# A helical minibinder against a BlaI/MecI/CopY family regulator

The target was a transcriptional regulator of the BlaI/MecI/CopY family from Alphaproteobacteria. Its site was a largely nonpolar surface of helices and loops, addressed by a minibinder of 93 residues.

Target sequence: MQPPSPSEMAVLKTLWNEGALSAREVHARLGGPQDWSYSTTRTLISRMVEKGLVSRRDSHGLAVFAPALSKAAVLSGMVRRFSAQVFDLDAPLPASAFAGSPLLDDDDLAELETLLEQEGGEKEN

Starting binder: GIIEEIKKYTEKLKKAKTPRELVEAGAPGVKILMNNEPSEELDKFKRVLSERSAEYPEKDRRIIQETIILSVAMGDPESAELILKALDKYFNS

Predicted structure:
Amino acid sequence: MQPPSPSEMAVLKTLWNEGALSAREVHARLGGPQDWSYSTTRTLISRMVEKGLVSRRDSHGLAVFAPALSKAAVLSGMVRRFSAQVFDLDAPLPASAFAGSPLLDDDDLAELETLLEQEGGEKEN
Amino acid sequence: GIIEEIKKYTEKLKKAKTPRELVEAGAPGVKILMNNEPSEELDKFKRVLSERSAEYPEKDRRIIQETIILSVAMGDPESAELILKALDKYFNS
Repeated sequence: MQPPSPSEMAVLKTLWNEGALSAREVHARLGGPQDWSYSTTRTLISRMVEKGLVSRRDSHGLAVFAPALSKAAVLSGMVRRFSAQVFDLDAPLPASAFAGSPLLDDDDLAELETLLEQEGGEKEN
Repeated sequence: GIIEEIKKYTEKLKKAKTPRELVEAGAPGVKILMNNEPSEELDKFKRVLSERSAEYPEKDRRIIQETIILSVAMGDPESAELILKALDKYFNS
């Protein structure tokens, strides 16, 4: 699975912070300030559903969208790619390296630690 | 184009005098590196980033690397300011 693009990350961050939203609500947060058309927002969300980044549900006749991946799941993939491709490290940076981050709470860090140990650890292959 | 942009960030890395300036040049360059096919200019950016980061002790270098990763991953304007303030706090403590 390819990592989220910058536009896809913007949508995911909105959904992580605010929960499930309709396409209009996503557009209100991102499309106006980013100067995206509503059609652009809908197309982006539709592609993200196809890629498995976002899930669709119907709520009272309205489609709402929720993140299909946790913040930690997305970050773990990026940490692996960055550690290997950018910094030439033999193993991914440990989750403890992010403990001072203002963007990750304790639950995020615990999940990240689990994901990096399972997927990025030498024993996990 | 992409080559002109990455050359700009490589030059900014060379001129950076603080960890904050390294992250401010490094994060956009890493976004380009992650989203484009390898090339000589992208490899040069990567090498310069590595060399400049290596000037710091391992603990400080990891903080710079982590900040770049978070900025690339979570770098909307509001989050970018929080990330950079945390970096400043670390290096000013």

The target's helices presented Leu75, Met78, Val79, Phe82, Val86, Phe87, Ala97 and Phe98, along with Lys13 and Trp16. Its loops added Asp88, Leu93, Pro94, Pro102 and Leu103.

All structures and binding changes came from computation, and none was measured. Each step made two substitutions in the working design, the best binder to that point, and they were carried forward only where stated.

## The surface around target Leu75 and Leu103

In step 1, the binder with leucine 70 to asparagine and serine 79 to valine was a weaker predicted hit than the starting design. Leu70 had rested against target Leu75 and Phe98, and Ser79 against target Leu103. The variant could not be placed reliably, although a polar amide plausibly suited that oily patch poorly.

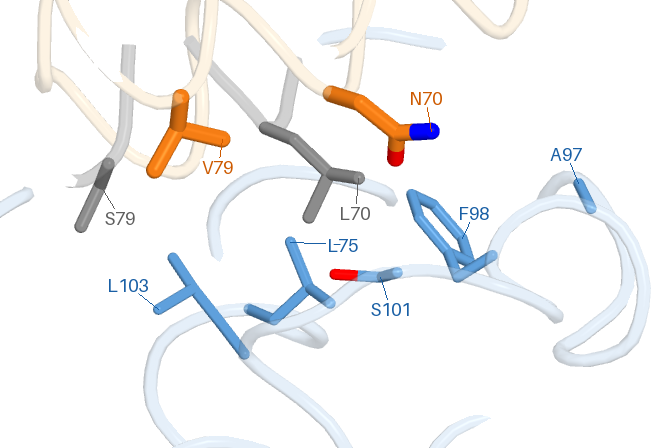
Leucine 70 to asparagine and serine 79 to valine near target Leu75, Phe98 and Leu103, with old side chains gray, new ones orange and target residues blue. In every panel, a dashed line is a polar contact in that particular model; the description keeps to bonds found in a majority of the models.

Step 2, leucine 70 to isoleucine with aspartate 76 to asparagine, was a probable impairment of modelled binding. Asp76 had formed a salt bridge with target Lys13, which a neutral amide cannot reproduce, and isoleucine moved the branch at position 70 nearer the backbone. With no dependable model of the complex, either could have been responsible.

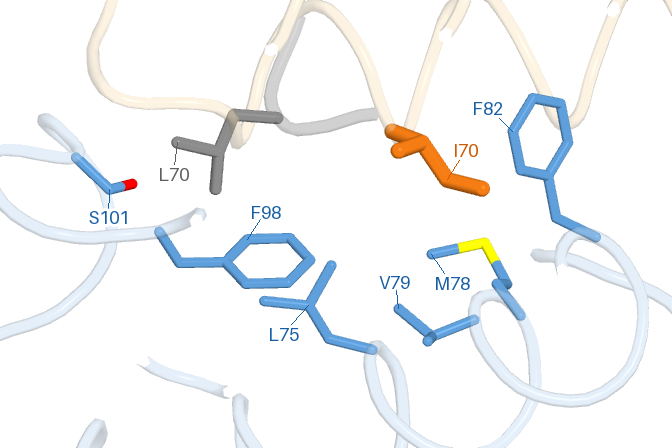
Leucine 70 to isoleucine near target Leu75, Met78 and Phe98.

## Target Phe87 and its surroundings

Step 3 changed serine 50 to leucine and serine 53 to leucine, which raised predicted affinity greatly. Neither serine had touched the target consistently, whereas both leucines, on binder helix 3, lay against target Phe87. Binder Leu49 left that ring, and binder Arg62 reached target Pro94. Covering an aromatic ring with aliphatic side chains probably explained the gain, and both leucines entered the working design.

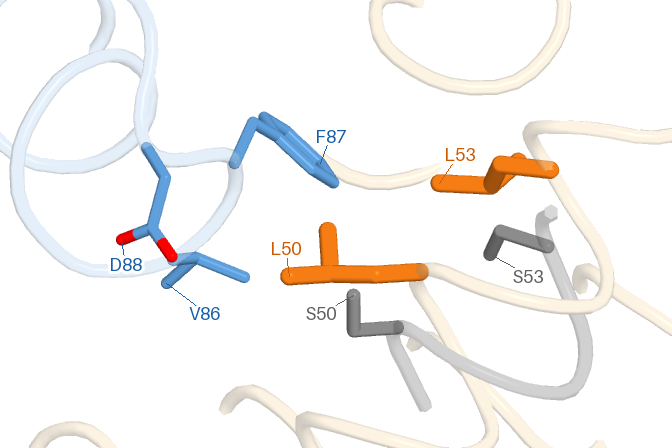
Serine 50 to leucine and serine 53 to leucine near target Val86, Phe87 and Asp88.

Against this working design, step 4, glutamine 65 to methionine with valine 72 to leucine, was predicted to lose on binding. Both helix 4 positions kept their target partners, Phe87 and Leu93 for 65 and Phe82 for 72, and binder Glu66 gained Leu93. The contacts did not explain the loss.

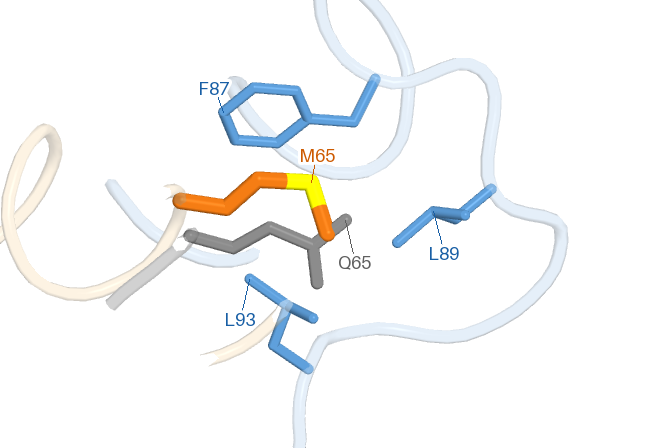
Glutamine 65 to methionine near target Phe87, Leu89 and Leu93.

With leucine 33 to isoleucine and leucine 82 to phenylalanine in step 5, the binder's modelled hold loosened sharply. Leu33 had met target Val86 and Leu82 had grazed target Pro102, but neither replacement found a steady partner. Binder Arg62 also lost target Pro94. Both new residues were nonpolar, so shape seemed to matter.

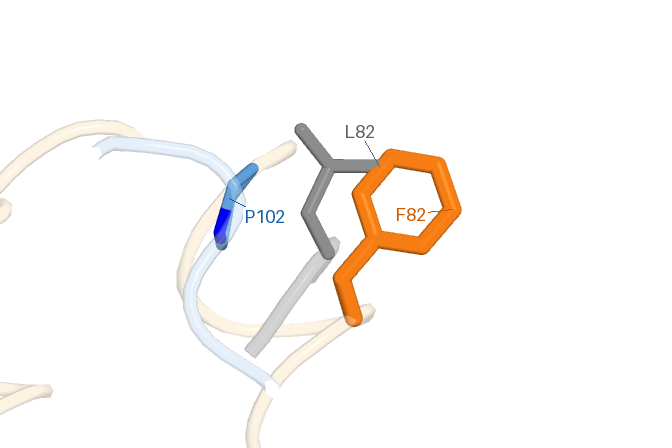
Leucine 82 to phenylalanine near target Pro102.

## Binder helices 2 and 4 across the central surface

In step 6, the binder with glutamine 65 to isoleucine and isoleucine 69 to alanine was a far weaker predicted hit. Gln65 had touched target Phe87 and Leu93, while Ile69 had spanned target Val79, Phe82 and Phe87. No trustworthy arrangement emerged, but alanine may have left a hollow in the middle of the interface.

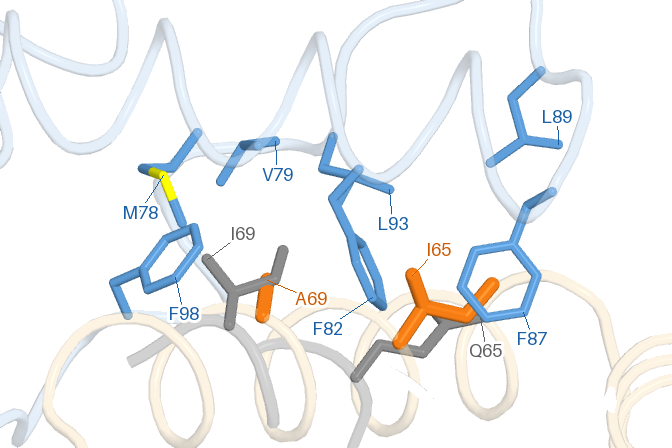
Isoleucine 69 to alanine and glutamine 65 to isoleucine near target Val79, Phe82, Phe87 and Leu93.

Step 7, methionine 34 to tryptophan with aspartate 76 to glutamate, was computed to impair binding. Trp34 kept target Arg81 and Phe82 and reached Pro3, but gave up methionine's contacts with Gln85 and Val86. Glu76 preserved the salt bridge to target Lys13, while binder Ala86 lost target Pro102. The rigid indole may have followed the surface less well than a flexible chain.

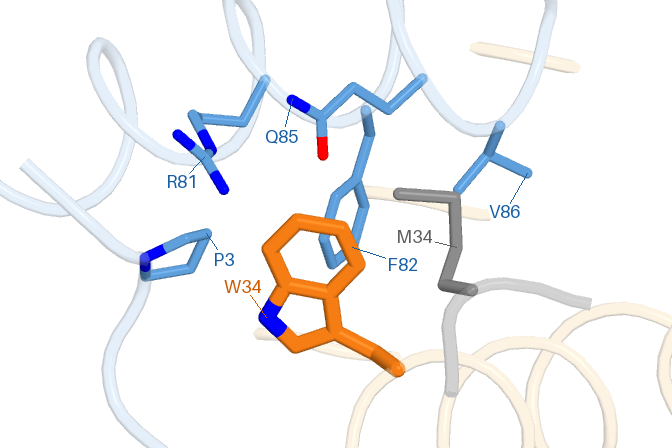
Methionine 34 to tryptophan near target Pro3, Arg81, Phe82, Gln85 and Val86.

Step 8 changed glutamine 65 to leucine and glutamate 66 to isoleucine, which lowered expected affinity greatly. Leu65 kept target Phe87 but exchanged Leu93 for Phe82, and Ile66 stayed on target Ala97 and Phe98. Binder Met34 shifted from target Gln85 and Val86 toward Met78, and binder Arg62 lost target Leu93, suggesting a less favorable seating overall.

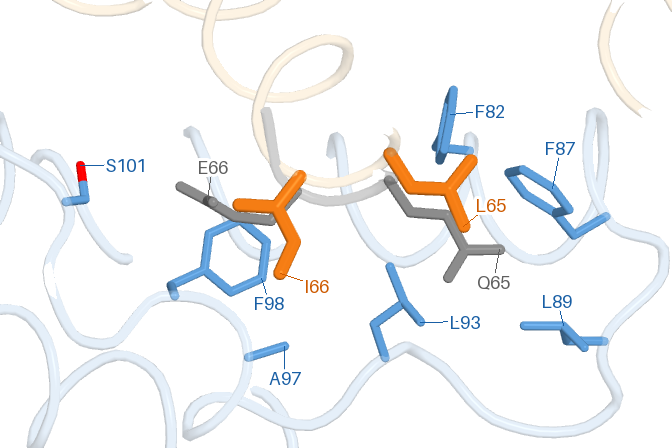
Glutamate 66 to isoleucine and glutamine 65 to leucine near target Phe82, Phe87, Ala97 and Phe98.

Against the working design, step 9, leucine 33 to tyrosine with glutamate 66 to alanine, was predicted to win on binding. Tyr33 still met target Val86, and Ala66 still met target Ala97 and Phe98. Nearby, binder Ile63 gained Ala97 and binder Ile69 gained Phe98. A small, uncharged residue may have let helix 4 settle closer, although the tyrosine's share could not be separated. Both substitutions were carried forward.

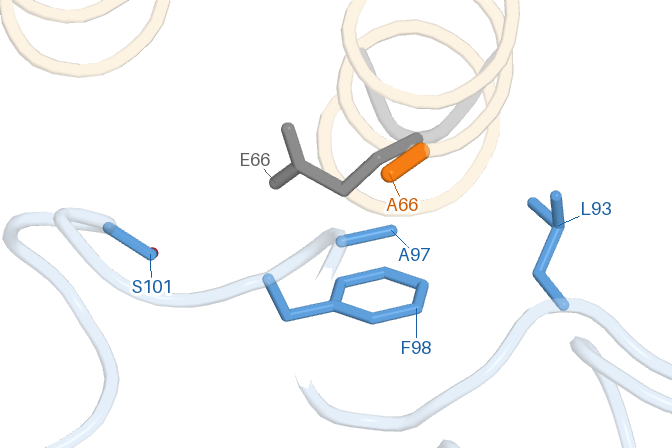
Glutamate 66 to alanine near target Leu93, Ala97 and Phe98.

With arginine 62 to glutamine and methionine 74 to glutamate in step 10, the modelled hold was essentially unchanged. Gln62 retained target Leu93 and Pro94. Glu74 kept target Leu103 but traded Trp16 and Lys71 for a salt bridge with Lys13, so the ion pair perhaps offset the lost packing.

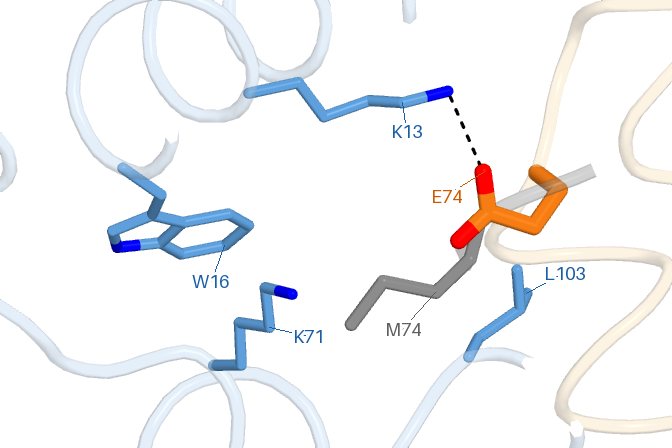
Methionine 74 to glutamate near target Lys13, Trp16, Lys71 and Leu103.

In step 11, the binder with leucine 50 to tryptophan and glutamine 65 to serine was a weaker predicted hit. Both positions still touched target Phe87, and Ser65 kept target Leu93. These unaltered partners left the cause open, though a bulky indole or a short serine might have covered the ring less snugly.

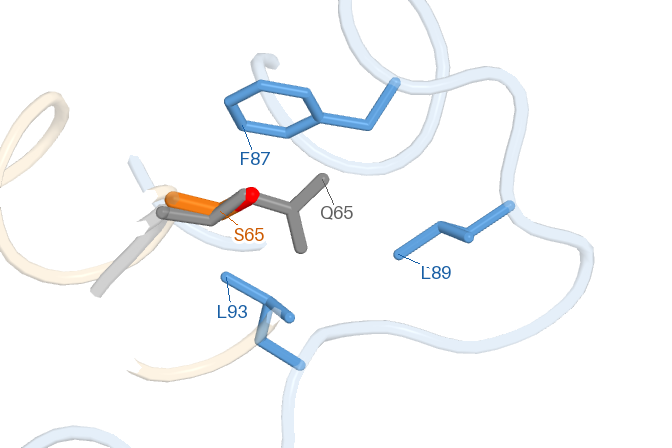
Glutamine 65 to serine near target Phe87, Leu89 and Leu93.

Step 12, isoleucine 69 to phenylalanine with serine 79 to alanine, was a probable wash for computed binding. Phe69 added target Leu75 and Met78 but left Phe87, while Ala79 stayed on target Leu103. On binder helix 2, Tyr33 lost target Val86, and Met34 lost target Arg81 and Gln85. Gains at the center may have balanced losses on the flank.

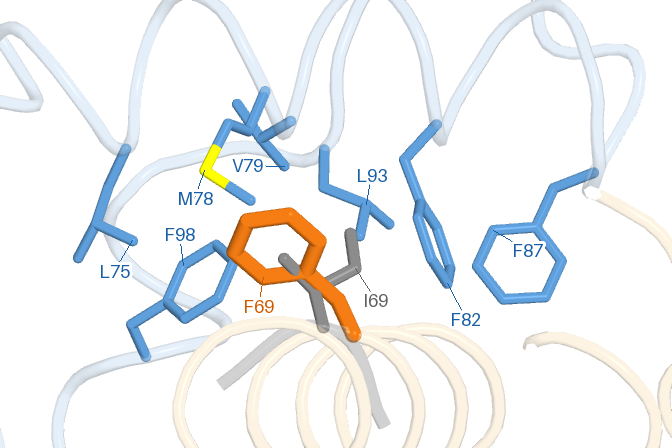
Isoleucine 69 to phenylalanine near target Leu75, Met78, Phe82 and Phe87.

## From target Leu93 and Phe98 to the edge at Trp16

Step 13 changed alanine 66 to leucine and aspartate 76 to glutamate, which lowered predicted affinity steeply. Leu66 added target Leu93 to Ala97 and Phe98, and Glu76 formed a salt bridge with target Lys13, which Asp76 by then only brushed. Binder Ile69, however, lost target Phe98. The added contacts apparently failed to repay a disturbance of the core.

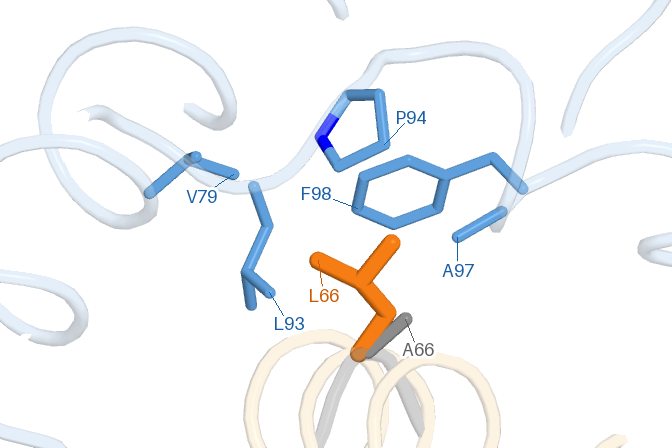
Alanine 66 to leucine near target Leu93, Ala97 and Phe98.

Against the working design, step 14, alanine 66 to isoleucine with isoleucine 83 to methionine, was expected to lose on binding. Ile66 kept alanine's partners, and Met83 on helix 5 touched target Pro102 as well as Leu103. Yet binder Ile63, Ile69 and Met74 lost target Ala97, Phe98 and Trp16 respectively, as though helix 4 had been propped away.

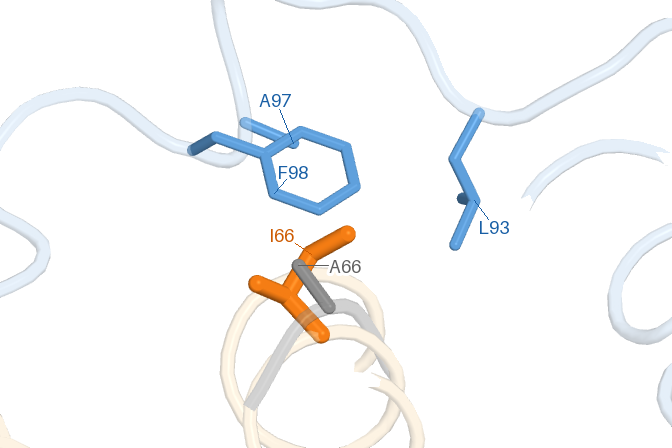
Alanine 66 to isoleucine near target Leu93, Ala97 and Phe98.

With alanine 66 to tryptophan and isoleucine 69 to valine in step 15, the computed hold loosened. Trp66 remained on target Ala97 and Phe98, while the shorter Val69 gained target Met78 but lost Phe87 and Phe98. Crowding at one position, reduced reach at the other, or both could have accounted for this.

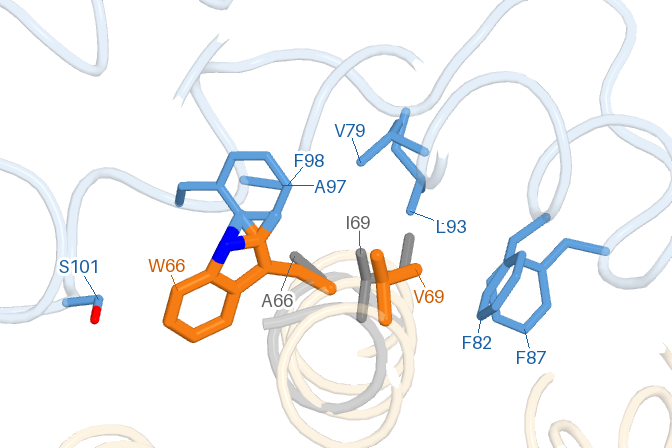
Isoleucine 69 to valine and alanine 66 to tryptophan near target Phe82, Phe87, Ala97 and Phe98.

In step 16, the binder with glutamine 65 to arginine and methionine 74 to phenylalanine was a comparable predicted hit. Each position kept its partners, with Arg65 adding target Leu89 and Phe74 adding target Lys13, while binder Arg62 lost target Leu93. Both sites seemed to have room for these larger side chains.

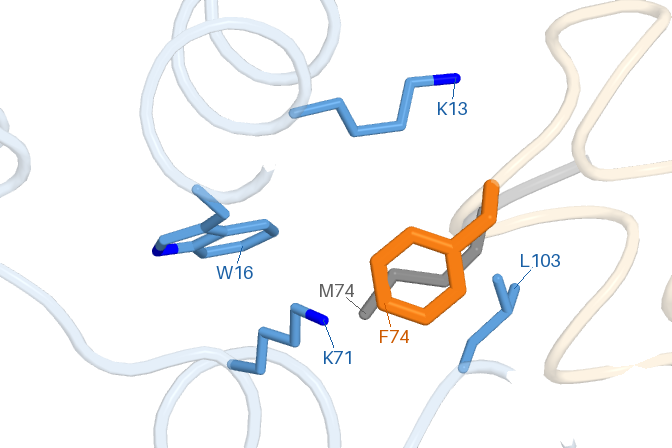
Methionine 74 to phenylalanine near target Lys13, Trp16, Lys71 and Leu103.

Step 17, leucine 50 to isoleucine with arginine 62 to leucine, was a likely wash for modelled binding. Position 50 moved from target Phe87 to Asp88, and Leu62 kept target Pro94 but not Leu93. Binder Ile69 exchanged target Phe98 for Leu93, so its contact with Phe98 did not appear indispensable.

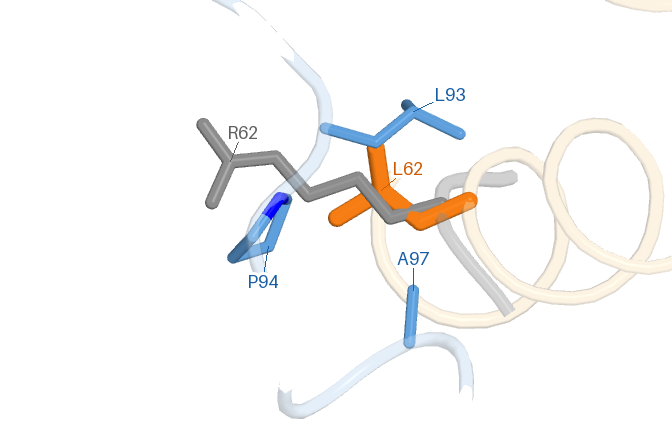
Arginine 62 to leucine near target Leu93, Pro94 and Ala97.

Step 18 changed alanine 66 to valine and isoleucine 83 to tryptophan, which lowered expected affinity greatly. Val66 kept target Ala97 and Phe98, and Trp83 spread from target Leu103 onto Ser101 and Pro102. As in step 14, binder Ile63 lost target Ala97 and binder Met74 lost target Trp16, suggesting that extra bulk at either substituted position hindered close approach.

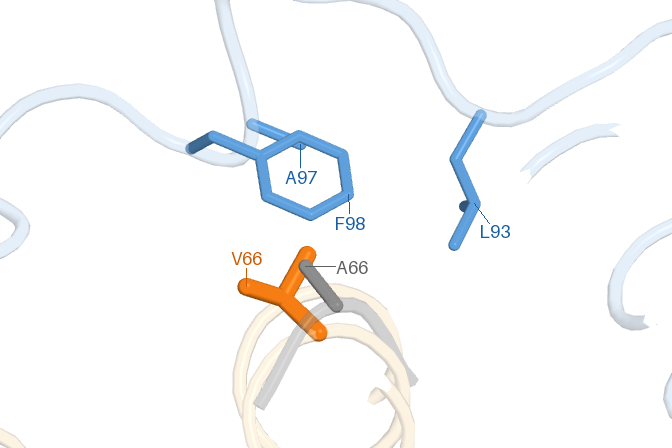
Alanine 66 to valine near target Leu93, Ala97 and Phe98.

Against the working design, step 19, glutamine 65 to arginine with alanine 73 to valine, was predicted to tie on binding. Arg65 again added target Leu89, and Val73 touched target Leu75 as well as Met78. Arginine may have stood in for glutamine because both carry a polar tip on a flexible stalk.

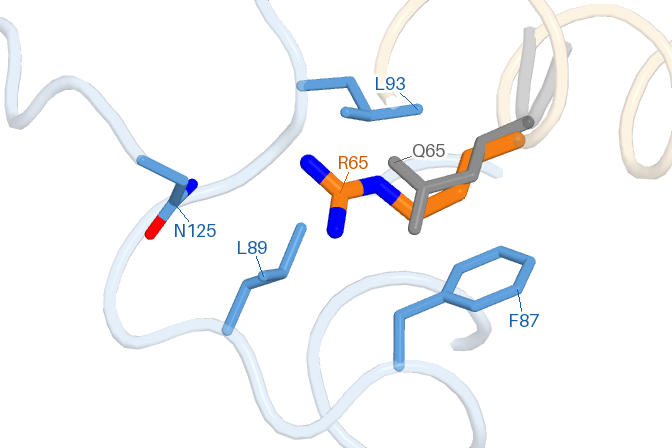
Glutamine 65 to arginine near target Phe87, Leu89 and Leu93.

## The interface as a whole

The best design overall was that of step 9, which differed from the start by Tyr33, Leu50, Leu53 and Ala66 and was predicted to bind far better.

Final binder: GIIEEIKKYTEKLKKAKTPRELVEAGAPGVKIYMNNEPSEELDKFKRVLLERLAEYPEKDRRIIQATIILSVAMGDPESAELILKALDKYFNS

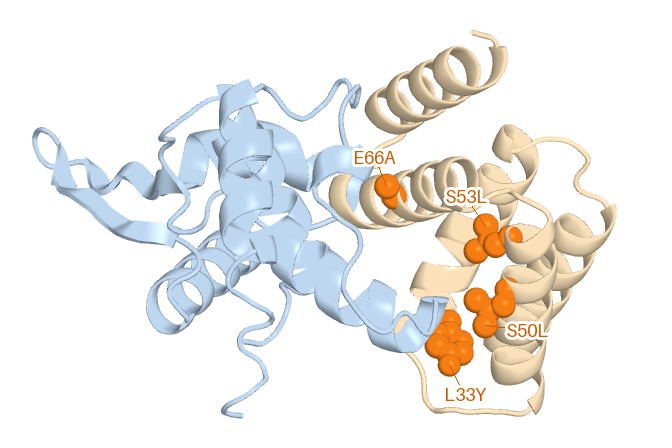
The final complex, with the target pale blue, the binder pale orange and side chains differing from the start as orange spheres.

Because substitutions came in pairs, preferences at single positions remained inferences. The predictions favored close nonpolar cover of target Phe82, Phe87 and Phe98. Binder helix 4 supplied the center through Ile69, Leu70, Val72 and Ala73, and leucines at 50 and 53 enclosed target Phe87. Binder Val30, Tyr33 and Met34 covered target Val86, while binder Lys46 paired with target Asp88 and hydrogen bonded to the backbone of target Gln85.

On the binder, the predictions also favored alanine at 66, a large hydrophobe at 69 and a long, polar-tipped residue at 65, while 62, 73 and 74 tolerated the alternatives tried. They disfavored variants that enlarged 66 or 83, shortened 69, replaced Leu70, made 65 short or nonpolar, or placed tryptophan at 34 or 50. Across the series, added bulk appeared useful where it covered target Phe87 with leucine, and costly where it kept helix 4 from lying close.